Side-chain replacements in a nanobody against an Aspergillus SMP-LTD domain-containing protein

The target is an SMP-LTD domain-containing protein from Aspergillus: MEVTKSAVFSPAPVSAEALGAFYLAALTEIQDTHHRLPSAAQLDLRFVFGADMTRPGVTVPLMLTATERTTIEERKTGFANLVHAMSVQPLFTGMTLEVKVVFKIPVSGETAESRSG

The starting binder is a nanobody, numbered sequentially and not by an antibody scheme: QVQLQESGGGLVQAGGSLRLSCAVSGSLSSITKVGWYRQAPGKQREFVASINISGDINYRDSVKGRFTISRDNAKNTVYLQMNSLKPEDTAVYYCNAKKLDRADLSRLYKYWGQGTQVTVSS

The predicted pose of the binder on its target:
Amino acid sequence: MEVTKSAVFSPAPVSAEALGAFYLAALTEIQDTHHRLPSAAQLDLRFVFGADMTRPGVTVPLMLTATERTTIEERKTGFANLVHAMSVQPLFTGMTLEVKVVFKIPVSGETAESRSG
Amino acid sequence: QVQLQESGGGLVQAGGSLRLSCAVSGSLSSITKVGWYRQAPGKQREFVASINISGDINYRDSVKGRFTISRDNAKNTVYLQMNSLKPEDTAVYYCNAKKLDRADLSRLYKYWGQGTQVTVSS
């Protein structure tokens, strides 16, 4: 099952803190709705010159994977640091970043990793 | 170990206003969403408003434009400003907090306040 989450950040470079907050909010909603953690995420980082999101941009596709032993903090940090590192490249300075994340969620019966407290 | 302390409920005439407060205390790492729910007698508990760690805000349609959720980060308190109150807003209002355990692989904890009564007279 796939779930898409997206956000817009302006301007680059984008802080790891803002990226981490986006990631944790997304996981909260996924866990609350599906009672599962995603196993993988396909990312499209789209950098647009100026603030006009209708302009042509540069898309950088990325992939993140996690094992059953990867903690939420490790997943958040890996995501935030990777996207931050891309956003600090001089080519992208001052651009608007659209982050689109497609989360892969295990189907029923694959794992019972999630719990309600 | 998240504790929620609610306040601000009471009796008010239709058209009036109340501000509910939810003070969030205890271990605050990874609290990612705080929200308000309400339950009227004989009805199921229903969502009212939420604010998440990214600052995204959501409202139940019937309260949009009348209710405003906000957060005071210095006090770790979430507010619900309720304006233009109607008799149908009468309910017990509950604060809810959601915490991802960042050291655990898959735990989402949900915490509830005790509820505060809001009564709107016609």

Every structure and outcome here is computed rather than measured, with each effect drawn from a comparison of predicted interfaces.

Where does the Leu108Met mutant land relative to the starting design? Below it, in the prediction. Leu108, in the binder's CDR3 loop, rests against target Gln31 and Asp32, and methionine reaches the same pair. Elsewhere, binder Lys33 gains contact with target Thr28 and a salt bridge to Asp32, while binder Leu105 loses target Glu68. These mixed changes do not clearly explain the drop, though flexible methionine may fit less snugly than branched leucine.

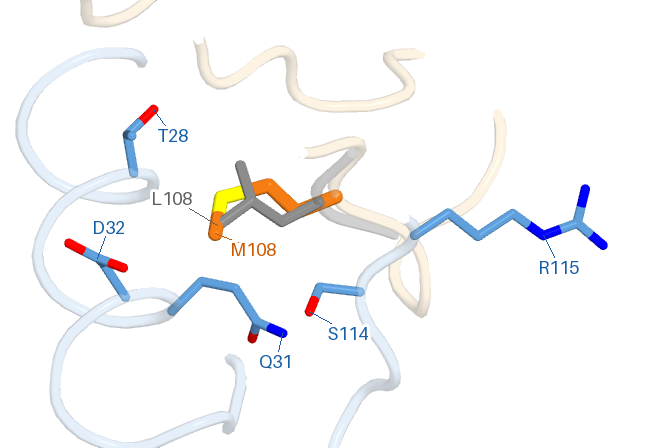
Leu108Met near target Thr28, Gln31 and Asp32, with the old side chain in gray, the new one in orange and target residues in blue. Here and below, any dashes link polar atoms that lie close in one sampled model; only those that persist from model to model count as bonds in the text.

What does Asn52Val do to the binder's predicted affinity? It lowers it. Asn52 in CDR2 lies against Ala25 on a target helix, as does the valine. However, nearby binder Ser54 loses its hydrogen bonds to the backbone of target Ala21 and Phe22, and binder Leu105 parts from target Glu68. A new salt bridge from binder Lys33 to target Asp32 does not appear to compensate. Valine branches close to the backbone and may shift the loop.

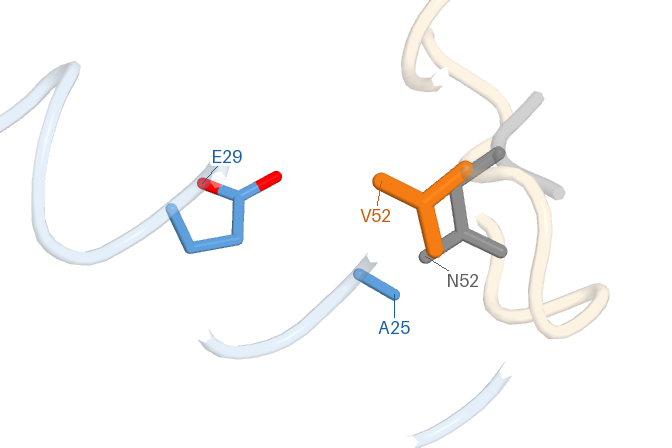
Asn52Val beside target Ala25 and Glu29.

Is the Ser54Asn mutant a weaker or stronger partner for the target? Weaker, according to the prediction. The CDR2 serine hydrogen-bonds to the backbone of target Ala21 and Phe22, whereas asparagine only leans against those residues. Both side chains are polar, but the longer amide probably cannot take up the geometry of the small hydroxyl so close to the helix.

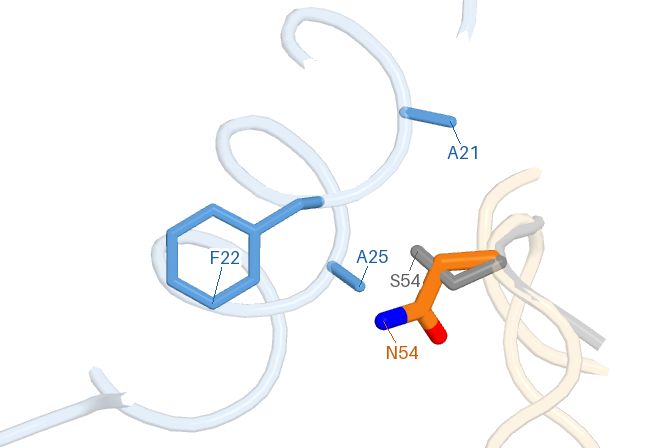
Ser54Asn with target Ala21, Phe22 and Ala25.

Does Ile53Thr weaken or strengthen binding? It is predicted to weaken it greatly. Ile53 in CDR2 covers target Ala21, Leu24 and Ala25, a nonpolar patch on the helix. With threonine, the binder cannot be placed reliably on the target, so there are no new contacts to read. A shorter side chain bearing a hydroxyl is likely a poor match for that patch.

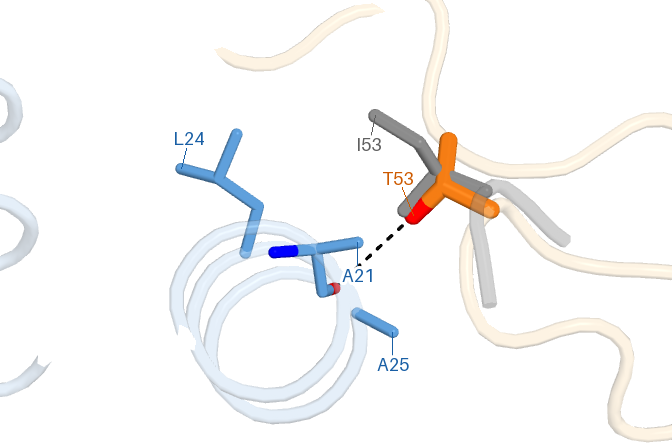
Ile53Thr beside target Ala21, Leu24 and Ala25.

Should you prioritize Leu100Tyr when choosing which binders to make? No, predicted binding falls sharply. Leu100 in CDR3 nestles against target Leu27 and Ile72, bridging hydrophobic residues from separate helices. The tyrosine mutant yields no trustworthy arrangement of the complex. The space plausibly suits a compact aliphatic group better than a long ring with a polar tip.

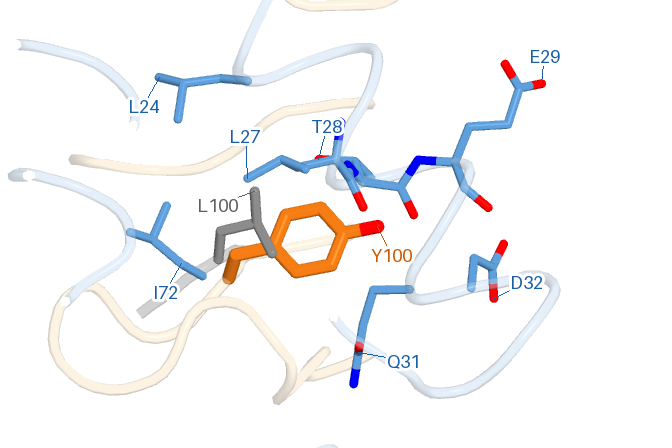
Leu100Tyr overlaid on the earlier design's pose, among target residues including Leu27, Gln31 and Ile72.

Where does Ser54Tyr land relative to the running best, still the starting design? Far below it, as modelled. The serine's hydrogen bonds to the backbone of target Ala21 and Phe22 give way to a ring lying against target Ala7, Phe9 and Phe22. Over in CDR3, Leu100 loses target Leu27, and Arg102 loses both its packing and its backbone hydrogen bond with target Glu73. The bulky ring seems to gain local contacts at the cost of unseating another loop.

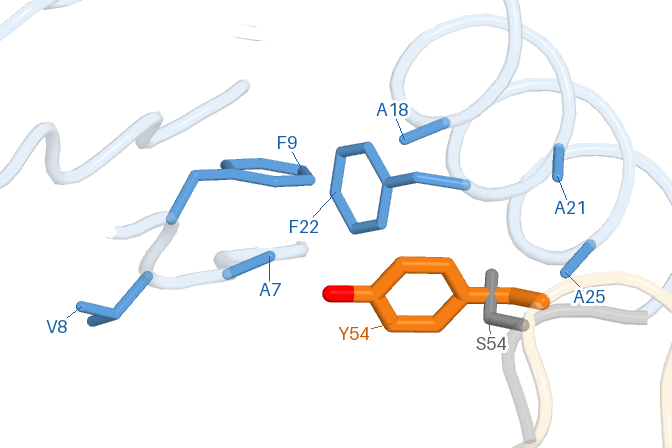
Ser54Tyr with target residues including Ala7, Phe9, Ala21 and Phe22.

What does Ser106Gly do to the computed affinity? It raises it, and this mutant becomes the running best. Ser106 in CDR3 touches target Leu37 and hydrogen-bonds through its backbone to target Gln31. Glycine gives up Leu37 but keeps the bond. Binder Arg102 now meets target Leu24, and binder Asp104 forms a backbone-to-backbone hydrogen bond with target Ile72, although binder Leu105 loses target Thr70. Glycine's small size and backbone freedom may let the loop settle more favorably.

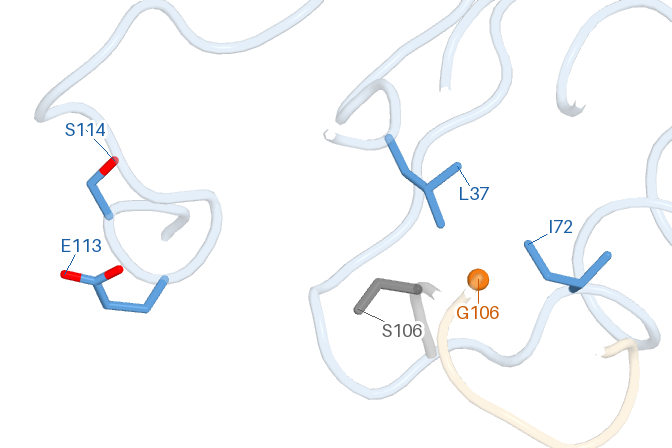
Ser106Gly with target Leu37, Ile72, Glu113 and Ser114.

With Ser106Gly carried forward, does Ser54Gly make a weaker or stronger partner? Apparently neither: predicted binding is about the same, and the running best keeps its serine. In this design Ser54 only grazes target Ala21, Phe22 and Ala25, and glycine brushes the alanines just as lightly. Binder Arg102 also loses contact with target Ile72. Taken with the asparagine and tyrosine results, this suggests that smallness matters more here than the hydroxyl, although those mutants come from the starting design.

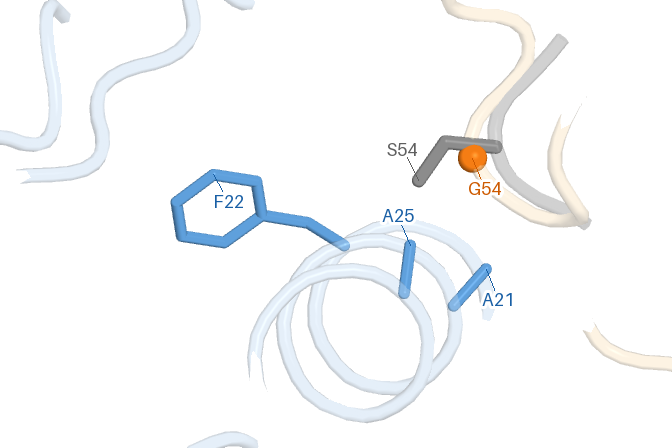
Ser54Gly beside target Ala21, Phe22 and Ala25.

Does Leu100Tyr weaken or strengthen binding now that the binder carries Gly106? It again weakens predicted binding severely. Leu100 here sits against target Leu27, Gln31 and Ile72, and with tyrosine no dependable binding position emerges. Whatever freedom glycine lends CDR3, it does not seem to make room for this ring.

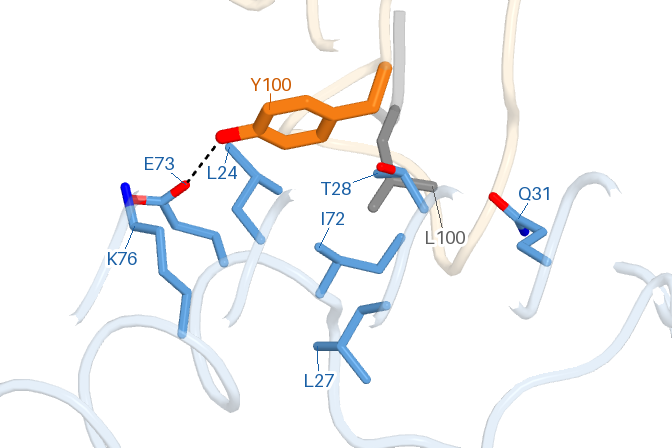
Leu100Tyr among target residues including Leu24, Leu27, Gln31 and Ile72.

Does Leu108Gly deserve priority among the binders to make? No, binding is expected to drop steeply. Glycine removes the CDR3 side chain that lies across target Gln31 and Asp32, and the modelled complex becomes too uncertain to interpret. Even polar residues have carbon stems against which a leucine can rest. Losing that support, perhaps along with a loosening of the loop, is a likely cause.

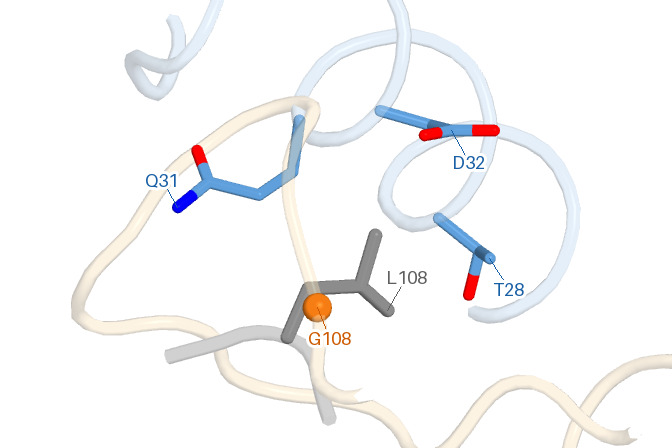
Leu108Gly overlaid on the earlier design's pose, with target Thr28, Gln31 and Asp32.

Where does the Arg107Leu mutant stand against the running best? Far below it in the prediction. Arg107 in CDR3 has no consistent contact with the target, yet the leucine mutant has no reliable placement. The contacts do not explain this result. Arginine might help maintain the loop's shape or supply useful positive charge, but both ideas are conjecture.

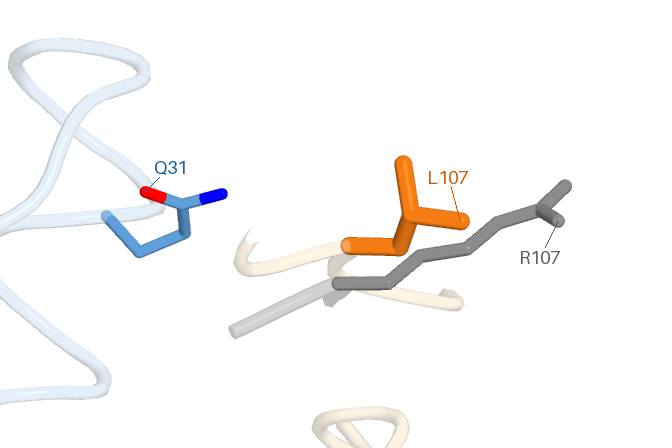
Arg107Leu overlaid on the earlier design's pose, with target Gln31.

What does Ile53Asp do to the modelled affinity? It lowers it drastically. The CDR2 isoleucine still covers target Ala21, Leu24 and Ala25 in the running best, while aspartate leaves the binder's position unresolved. Burying a carboxylate there would mean stripping away its water without offering an opposite charge. Together with the threonine mutant, this points to a need for a hydrophobic side chain.

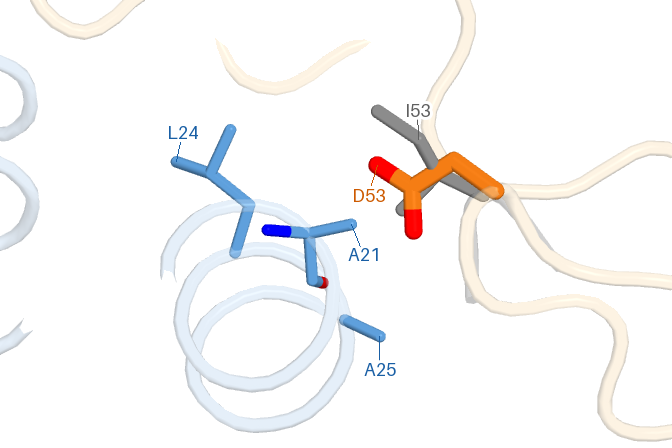
Ile53Asp overlaid on the earlier design's pose, with target Ala21, Leu24 and Ala25.

Is the Asp104Ser mutant a weaker or stronger partner for the target? Stronger, the prediction suggests, and the replacement joins Ser106Gly in the running best. Aspartate and serine at this CDR3 position make the same backbone-to-backbone hydrogen bond with target Ile72, and neighboring binder Leu105 regains its contact with target Thr70. The benefit may therefore be indirect. A smaller, uncharged residue could sit more easily beside a target stretch that includes acidic Glu68 and Glu73.

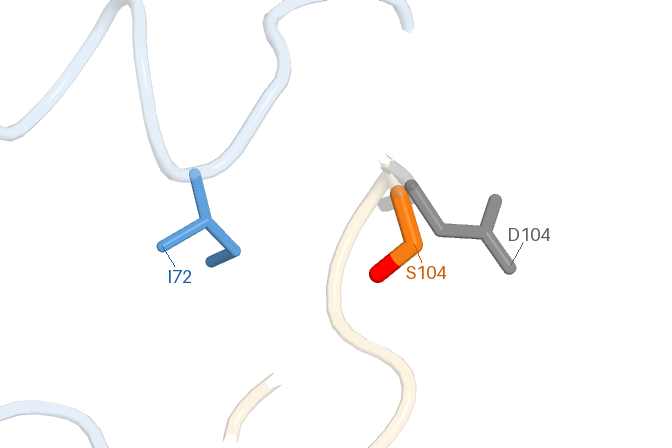
Asp104Ser beside target Ile72.

Does Thr32Ile weaken or strengthen binding? It weakens computed binding by a wide margin. Thr32 in CDR1 both touches and hydrogen-bonds to target Thr28, and the isoleucine mutant gives no convincing model of the complex. Isoleucine keeps the branched shape but trades the hydroxyl for a larger nonpolar group, so the lost bond, the added bulk or both could be responsible.

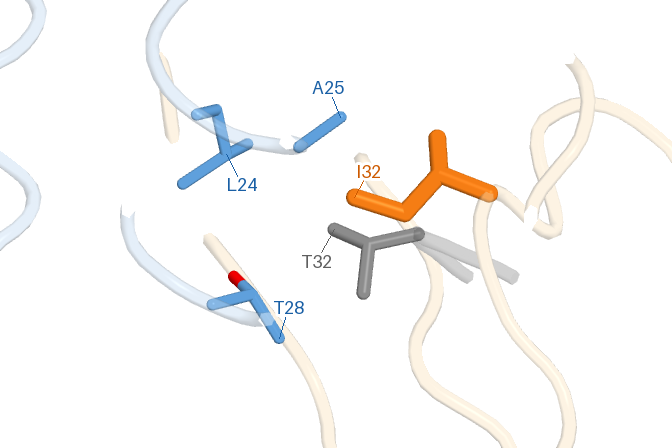
Thr32Ile with target Leu24, Ala25 and Thr28.

Should Gly106Val be a priority when choosing binders to make? No, predicted binding falls a long way. Gly106 in CDR3 holds target Gln31 through a backbone hydrogen bond, and with valine it is unclear where the binder sits. Glycine fares better than serine here, and valine far worse than glycine, which fits a site with little room or a turn that resists a branched residue.

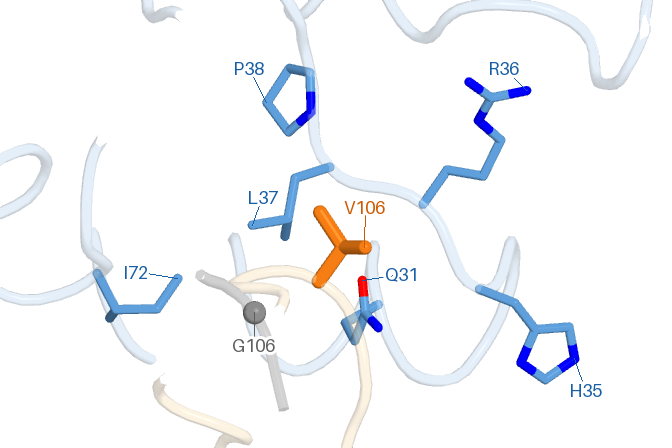
Gly106Val overlaid on the earlier design's pose, with target residues including Gln31, His35 and Leu37.

Where does Leu108Phe land relative to the running best? Far below it, as computed. The CDR3 leucine rests on target Gln31 and Asp32, whereas the phenylalanine mutant cannot be positioned with any certainty. Its rigid ring may be too broad for the site. Since methionine and glycine also fall short, leucine's particular size and shape seem to matter more than hydrophobicity alone.

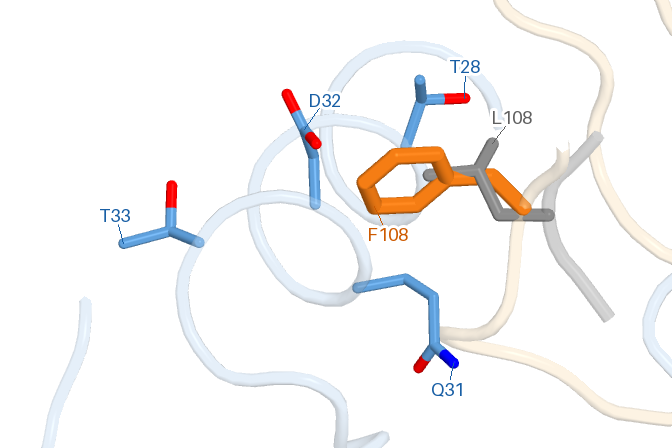
Leu108Phe overlaid on the earlier design's pose, with target Thr28, Gln31, Asp32 and Thr33.

The best design overall is Asp104Ser/Ser106Gly, which is predicted to bind better than the starting design and has a confidently modelled interface: QVQLQESGGGLVQAGGSLRLSCAVSGSLSSITKVGWYRQAPGKQREFVASINISGDINYRDSVKGRFTISRDNAKNTVYLQMNSLKPEDTAVYYCNAKKLDRASLGRLYKYWGQGTQVTVSS

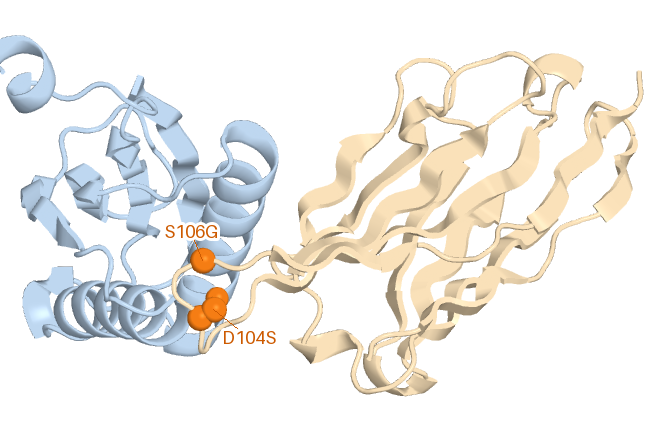
The whole final complex, with the target in pale blue, the binder in pale orange and the Asp104Ser/Ser106Gly replacements as orange spheres.

Against this target, the predictions favor aliphatic side chains of closely matched size at the core of the interface. Binder Ile53 covers target Ala21, Leu24 and Ala25, binder Leu100 fits against target Leu27, Gln31 and Ile72, and binder Leu108 lies over target Gln31 and Asp32. Polar residues surround them. Binder Thr32 hydrogen-bonds to target Thr28, and binder Asn52 rests on target Ala25. Salt bridges join binder Lys33 to target Glu29, binder Lys98 and Lys110 to target Asp32, and binder Arg102 to target Glu73, despite the like charge of target Lys76 nearby. These basic binder residues appear to suit the acidic surface, though no mutant tests them.

The predictions also favor small residues where the binder's loops approach the target: serine or glycine at 54, serine at 104 and glycine at 106. The latter two bond through their backbones to target Ile72 and Gln31, respectively, while binder Leu105 between them lies along target Arg69, Thr70 and Thr71. The computed results argue against polar or charged residues at binder position 53, aromatic rings at 54, 100 or 108, and methionine or glycine at 108. They likewise discourage isoleucine at 32, valine at 52 or 106, and asparagine at 54, and they favor keeping binder Arg107 over leucine even though it has no steady partner on the target.